Q: An aspartate sits in a loop of the target, CTP synthetase from Halobacteria, just ahead of a short hydrophobic strand. The target sequence is: MTVLITGPDEDGLGDALTDLGIDLVRLNGVATRDSIVDAGIDSADTLVLTDMDDASIIPVAREENPEVRIVTYSRDSLPEYARGQTDLAVDPALLTADVVAEELAEQ

The starting minibinder, 65 residues long, is: SDARRRIVRLVLRFAEIYRRHPNPDLRADYQFANDEFQRMLENGEGLDEAEEALRRLLERWRRLQ

Backbone model:
């Protein structure tokens, strides 16, 4: 299983995935079509976003990989335009990174 | 905590089915499932009822496949 993560990992979901032995690719900087393609979005199982300022990448990721699971892990709300294209949106205050990582790894 | 975990599991399963069988009727059910998940997380009440409702919805979707 390969997971791409974009945005800061302050709430620890990326670290929790790594602790489970998941192959995690961390994107630096602003998420763009080029950066997610370079990171391997076409073969990734899951894309994680932690910064909703990057939420516009969600429809782009869906175009590049129609099968990718898209998850947001952010204290900020998911913008309305992204709701139909996002598999799961979780607020870290309500579910810890360990729980979310375990469920992602099992699916 | 365990109820929230089970609800996450159900939402992920809905999303997988929706991706494999994109259908306008399934879109509304998918959005409903996600809205219920968010409401339950915010309020912390009725998690068992929400889980049961999501399980019934998933069973209905599987029968329509």
């Amino acid at each position: 299983m390969t997971v791409l993560i974009t945005g800061p990992d302050e709430d620890g979901l990326g670290d929790a995935l790594t602790d489970l032995g998941i192959d995690l690719v961390r994107l630096n900087g602003v998420a763009t079509r080029d950066s997610i393609v370079d990171a391997g979005i076409d073969s990734a199982d899951t894309l994680v976003l932690t910064d909703m300022d990057d939420a516009s990448i969600i429809p782009v990721a869906r175009e590049e990989n129609p099968e990718v699971r898209i998850v947001t892990y952010s204290r900020d709300s998911l913008p309305e335009y992204a709701r139909g294209q996002t598999d799961l949106a979780v607020d870290p205050a309500l579910l810890t990174a360990d729980v979310v990582a375990e469920e992602l790894a099992e699916q | 905590s365990d109820a929230r975990r089970r609800i996450v599991r159900l939402v992920l399963r809905f999303a997988e089915i929706y991706r494999r069988h994109p259908n306008p009727d399934l879109r509304a059910d998918y959005q409903f499932a996600n809205d219920e998940f968010q409401r339950m997380l915010e309020n912390g009440e009725g998690l068992d009822e929400a889980e049961e409702a999501l399980r019934r919805l998933l069973e209905r979707w599987r029968r329509l496949q």

How do they meet?

A: Nothing here is measured; structures and binding effects alike are computed predictions. That aspartate, target D87, pairs with binder R19. The binder's first helix also sets V8, V11 and L12 against target L88, and R5 and R9 against glutamates around target E103. Its second helix follows the target from R83 to A89. Each mutant is compared with the parent sequence, the best design so far.

Q: What is the expected affinity change for the binder mutant L12→V, R19→M, N34→Y?

A: A large decrease, with no reliable bound structure. Valine shortens the side chain lying against target L88 and L104, and methionine cannot form the salt bridge to target D87. Either could matter, but the edits are not separated.

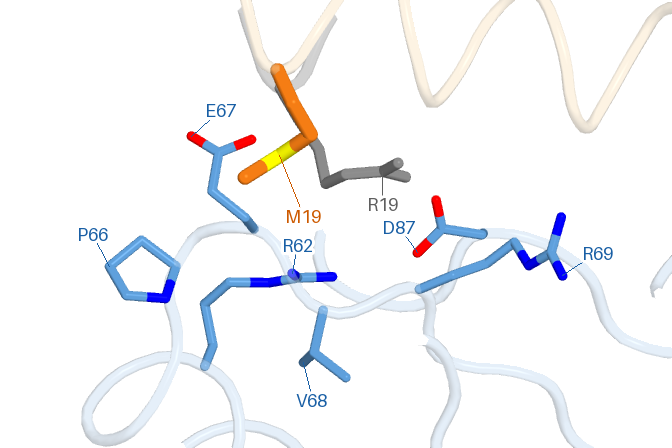
R19→M, overlaid on the parent's pose near target R62, E67 and D87, with the old side chain gray, the new orange and target residues blue. Dashes in these pictures mark polar contacts in a single prediction; a bond that most other predictions lack is treated as absent in the text.

Q: What verdict would you give Q31→V with E42→R?

A: Very favourable; predicted binding rises sharply, and this becomes the parent sequence. Both second-helix positions previously only grazed the target. Valine now rests on target G84, and arginine forms a salt bridge with target D91, which glutamate would tend to repel. Both may contribute.

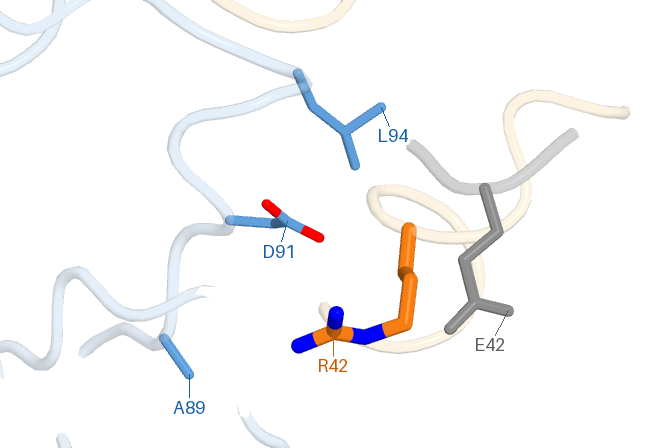
E42→R beside target A89, D91 and L94.

Q: Does combining L12→W, R13→Q and R19→Y raise binding?

A: It doesn't; predicted binding falls steeply, and no convincing complex emerges. Binder R13 was peripheral, but tryptophan may crowd the patch around target L88, and tyrosine lacks the charge that paired with target D87.

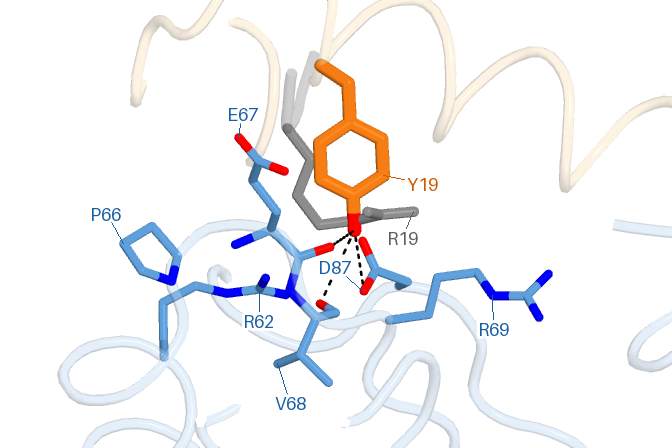
R19→Y near target R62, R69 and D87.

Q: After R4→L, N34→H and Q38→H, does the binder hold on more or less avidly?

A: Much less avidly, the prediction suggests. Binder N34 and Q38 both hydrogen-bonded to the backbone of target D87, and neither histidine does, perhaps because the rings fit less readily. Leucine at position 4 keeps target L95 but loses L94.

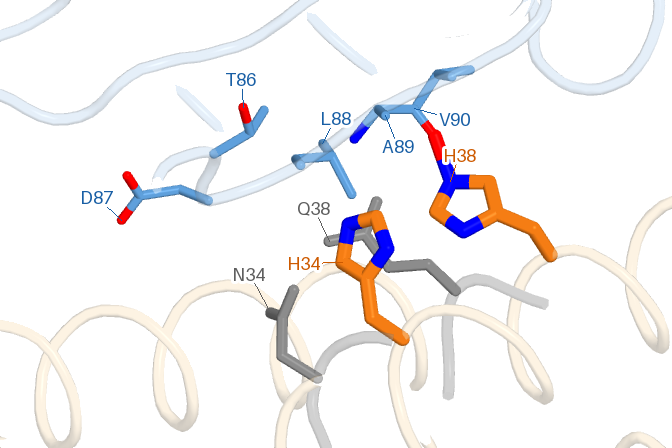
Q38→H and N34→H along target T86 to V90.

Q: How is affinity expected to change with R5→A, L12→Y and R19→H?

A: It drops greatly, and the binder cannot be placed with confidence. Alanine cannot keep the salt bridges to target E102 and E103, tyrosine brings bulk and a hydroxyl to the leucine patch, and histidine is a shorter, mostly neutral partner for target D87.

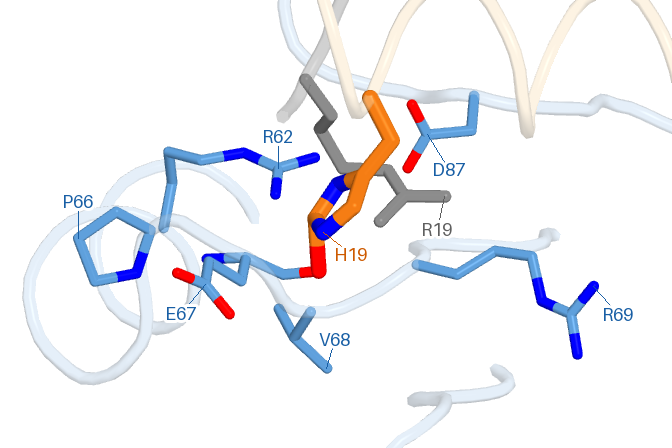
R19→H near target R62, E67 and D87.

Q: What is the verdict on A15→G alone?

A: Unfavourable; modelled binding goes down. The alanine methyl sat against target D87, which glycine hardly reaches, and binder N34 loses its hydrogen bond there. Glycine may also loosen the first helix.

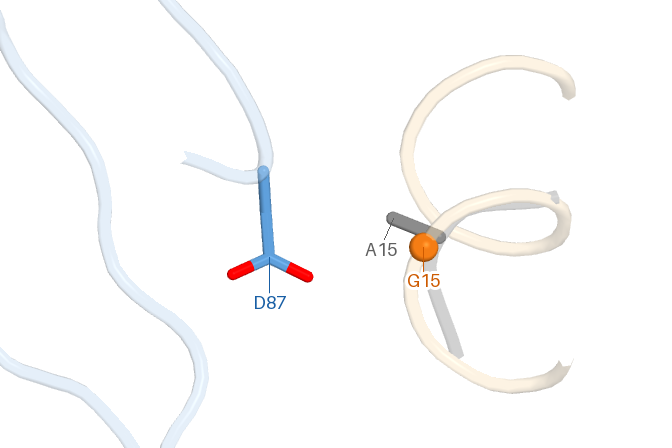
A15→G beside target D87.

Q: Say whether R5→H, L12→F and R42→I together raise binding.

A: They don't; they lower predicted binding considerably. Histidine trades the salt bridges to target E102 and E103 for a hydrogen bond to E102, and isoleucine gives up target D91. Phenylalanine reaches target V71, but binder V8 loses target L88 and L95, so added reach need not mean a better fit.

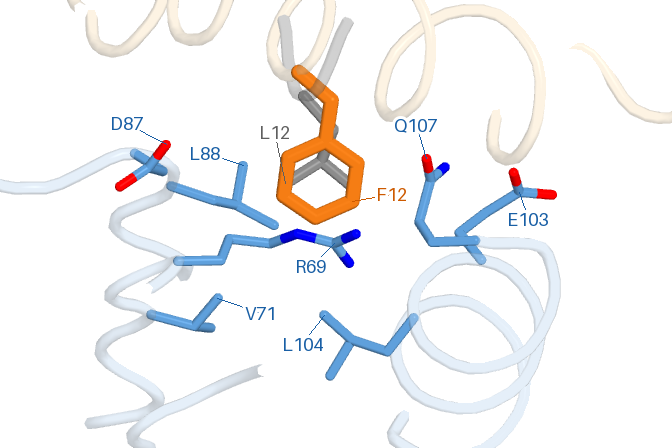
L12→F among target V71, L88, E103 and L104.

Q: With A15→E, R19→W and D35→Y, is binding more or less avid?

A: Far less avid in the prediction, which finds no dependable arrangement. The edits remove the charged partners of target D87 and R83, while glutamate puts a negative charge where alanine touched D87, probably adding repulsion.

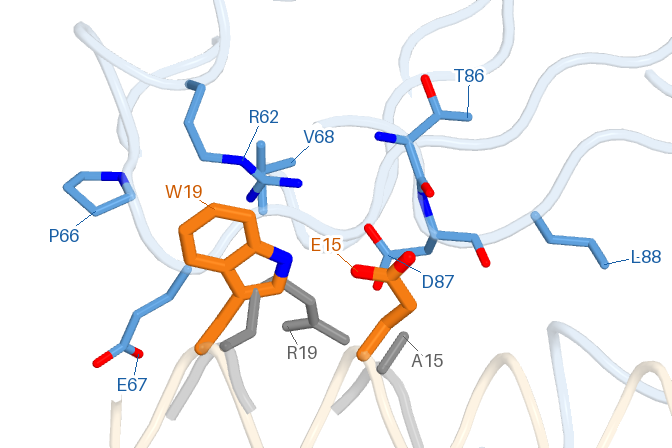
R19→W and A15→E, overlaid on the parent's pose near target R62, D87 and L88.

Q: What affinity change is expected from R27→E with Y30→H?

A: A decrease. Histidine gains a hydrogen bond to the backbone of target T86, while glutamate only brushes target G84. Elsewhere, binder V8 loses target L88 and L95, though the contacts do not clearly explain the result.

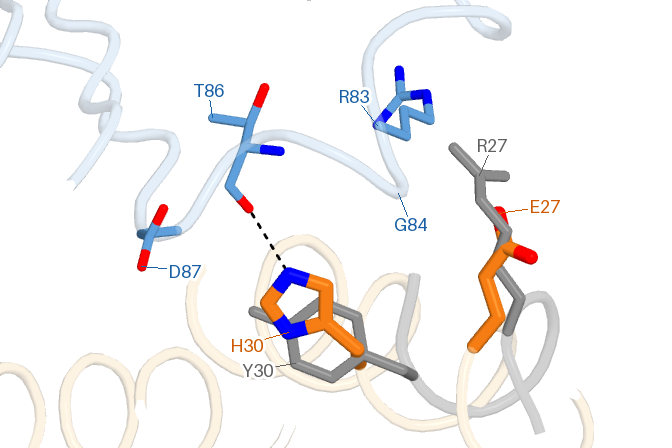
Y30→H and R27→E near target G84, T86 and D87, with the old binder overlaid on the new pose.

Q: How would you judge V11→I, R27→E and Q38→M?

A: Favourable; computed binding goes up, and all three enter the parent sequence. Isoleucine stays on target L88, and glutamate meets target G84, where arginine had no lasting contact. Methionine exchanges glutamine's backbone hydrogen bonds for hydrophobic contact with target V90 and L94, while binder N34 picks up the backbone of target A89. No single edit can take the credit.

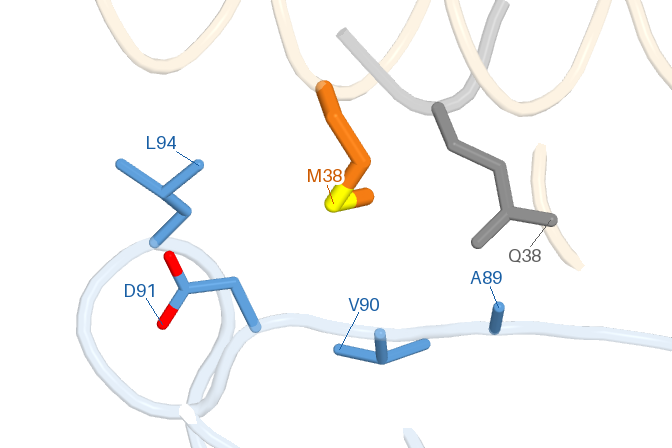
Q38→M near target V90 and L94, with the old binder overlaid on the new pose.

Q: Does R4→E raise binding?

A: It doesn't; it lowers it in the model. Arginine lay across target L95 and V99, and glutamate keeps only L95. A shorter, negative side chain may be a poor match for this acidic face.

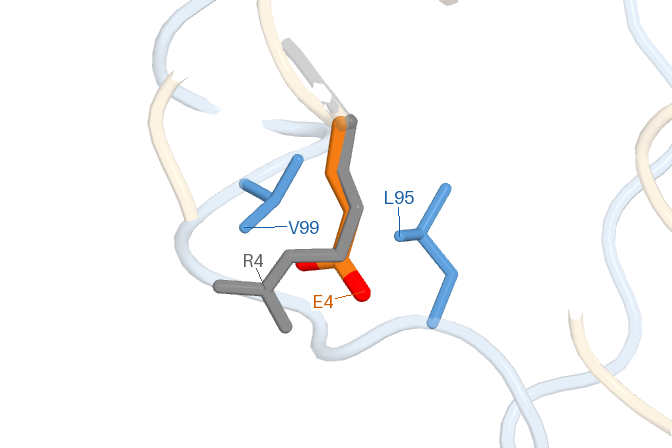
R4→E beside target L95 and V99.

Q: After R42→D, does the binder bind more or less avidly?

A: Much less avidly, by prediction. Both residues touch target L94, so charge is the likelier cause: aspartate sits near target D91, which arginine can pair with.

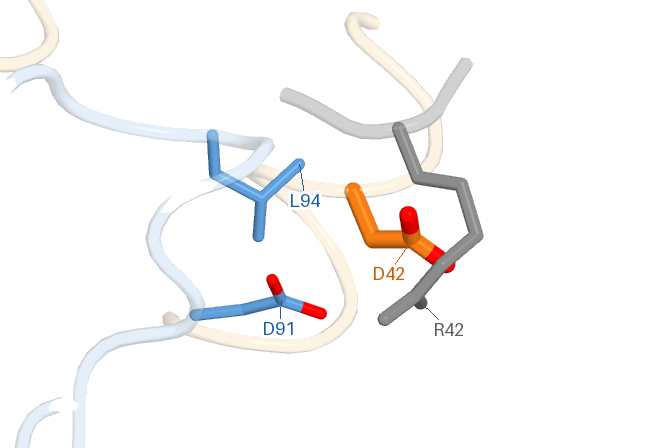
R42→D beside target D91 and L94.

Q: What is the expected affinity change for R9→H with E27→Q?

A: A decrease. Histidine hydrogen-bonds to target Q107 but forfeits arginine's salt bridge with target E103, and glutamine keeps little of the contact with target G84. Either loss could be responsible.

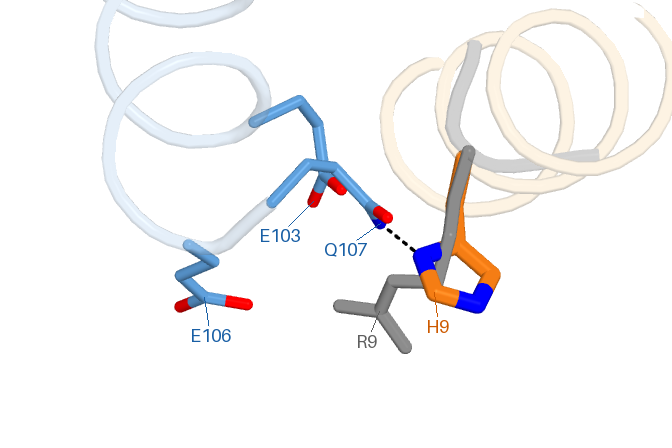
R9→H near target E103, E106 and Q107.

Q: What verdict goes to E27→W with L41→H?

A: Strongly unfavourable; predicted binding falls a long way. Tryptophan scarcely meets target G84. Histidine still lies against target L94 and L95, but its polar ring probably suits them less well than leucine does.

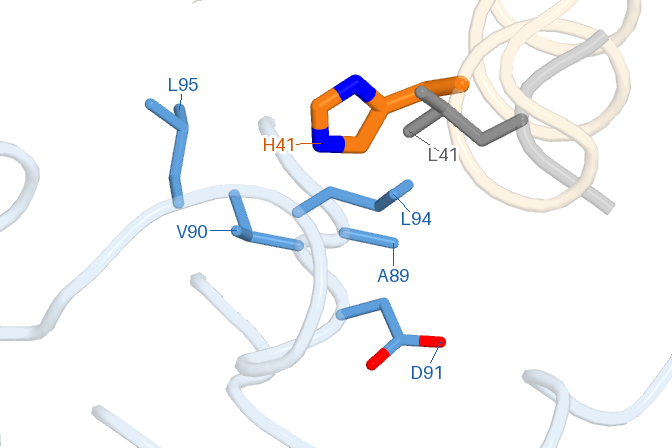
L41→H near target L94 and L95, with the old binder overlaid on the new pose.

Q: Say whether R4→I with R19→N raises binding.

A: It doesn't; modelled binding is far lower. Isoleucine largely lets go of target L95 and V99. Asparagine still reaches target D87, but a neutral hydrogen bond replaces the salt bridge, suggesting that charge matters here.

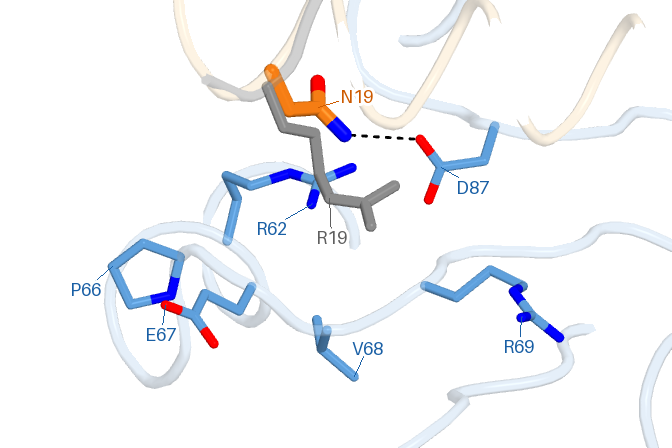
R19→N near target R62 and D87.

Q: After Y30→H alone, is binding more or less avid?

A: More avid, the model suggests, and the edit joins the parent sequence. Tyrosine hydrogen-bonded to the backbone of target G84. Histidine bonds to the backbone of target D87 and nestles against that residue, so the smaller ring may fit this loop better. The same edit lost alongside R27→E, before binder I11 and M38 were present, so its value seems to depend on context.

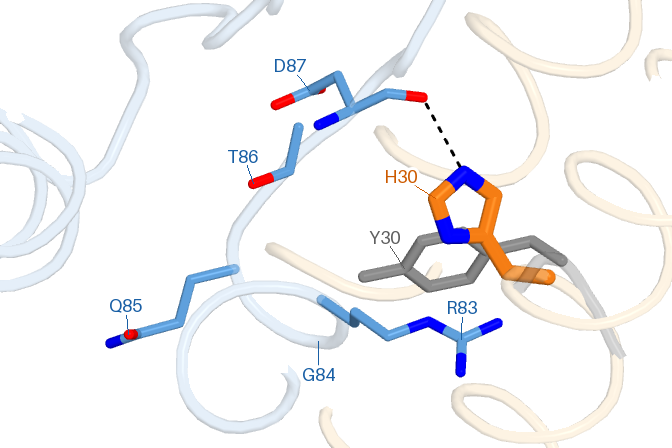
Y30→H along target R83 to D87.

Q: What affinity change is expected for R4→E with P22→G?

A: A decrease. Glutamate again loses target V99. Binder position 22 lies in a loop and makes no stable target contact with either residue, so its share is unclear.

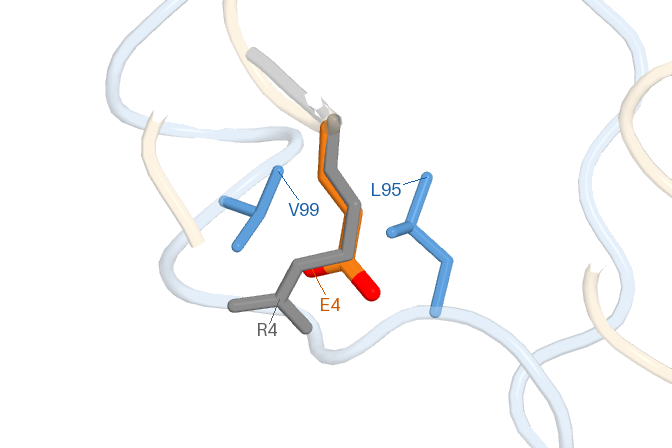
R4→E near target L95 and V99.

Q: What is your verdict on R5→I with Y18→F?

A: Very unfavourable; computed binding drops sharply. Isoleucine still touches target E103 but loses the salt bridges to E102, E103 and E106. Binder position 18 only skims target G84 either way, making the lost arginine the likelier cause.

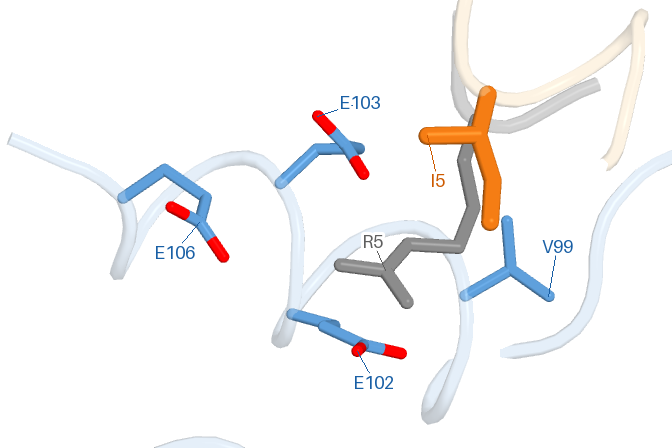
R5→I near target E102, E103 and E106.

Q: Do R4→E, F37→A and E51→V raise binding?

A: They don't; predicted binding is lower. Alanine loses phenylalanine's contact with target L95, and binder M38 leaves target V90. Glutamate keeps target L95 and V99 this time, though it reverses the charge. Binder position 51, in the third helix, has no settled target contact before or after.

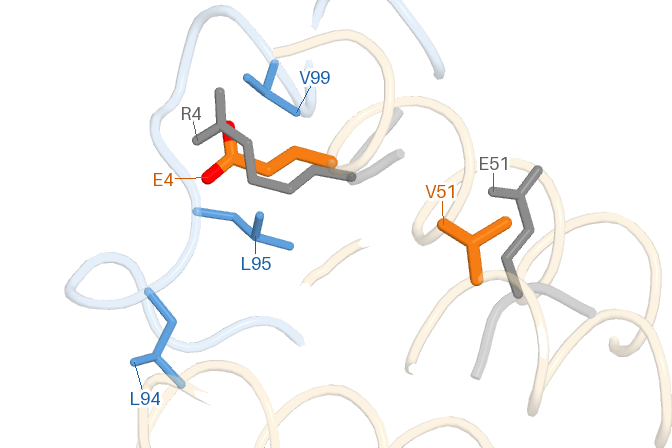
R4→E and E51→V, with target L94, L95 and V99.

Q: Which design comes out best overall?

A: The one carrying V11→I, R27→E, Y30→H, Q31→V, Q38→M and E42→R. It is predicted to bind far better than the start, with a confidently modelled interface. Its sequence is: SDARRRIVRLILRFAEIYRRHPNPDLEADHVFANDEFMRMLRNGEGLDEAEEALRRLLERWRRLQ

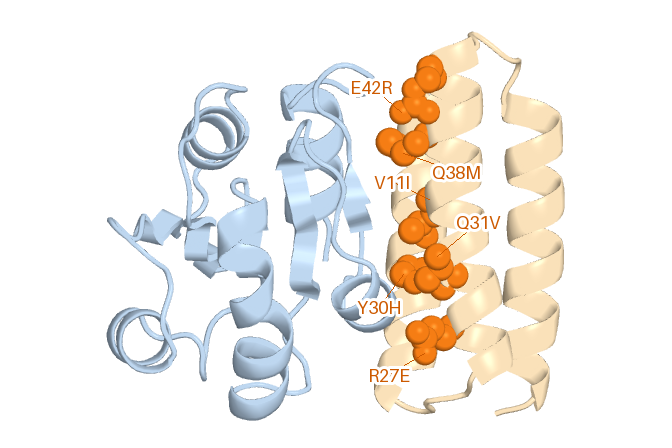
The final complex, with the target pale blue, the binder pale orange and side chains that differ from the start as orange spheres.

Q: What does this target want from a binder?

A: The predictions favour positive charges around a hydrophobic centre. Binder R5 and R9 serve the glutamate cluster around target E103, binder R19 pairs with target D87, and binder R42 with target D91. Binder D35 supplies the opposite pairing, with target R83.

In the centre, they favour aliphatic I11 and L12 against target L88, and nonpolar F37, M38 and L41 over the patch of target V90, L94 and L95, with the long binder R4 alongside. The target's loop and strand suit compact A15 and V31 on the binder, plus H30 and N34 for backbone hydrogen bonds.

They argue against acids at binder positions 4 and 42 and glycine at 15, each tried alone. Replacing arginine at 5, 9 or 19, resizing L12 or making position 41 polar also looks unwise, though that evidence comes only from combined edits.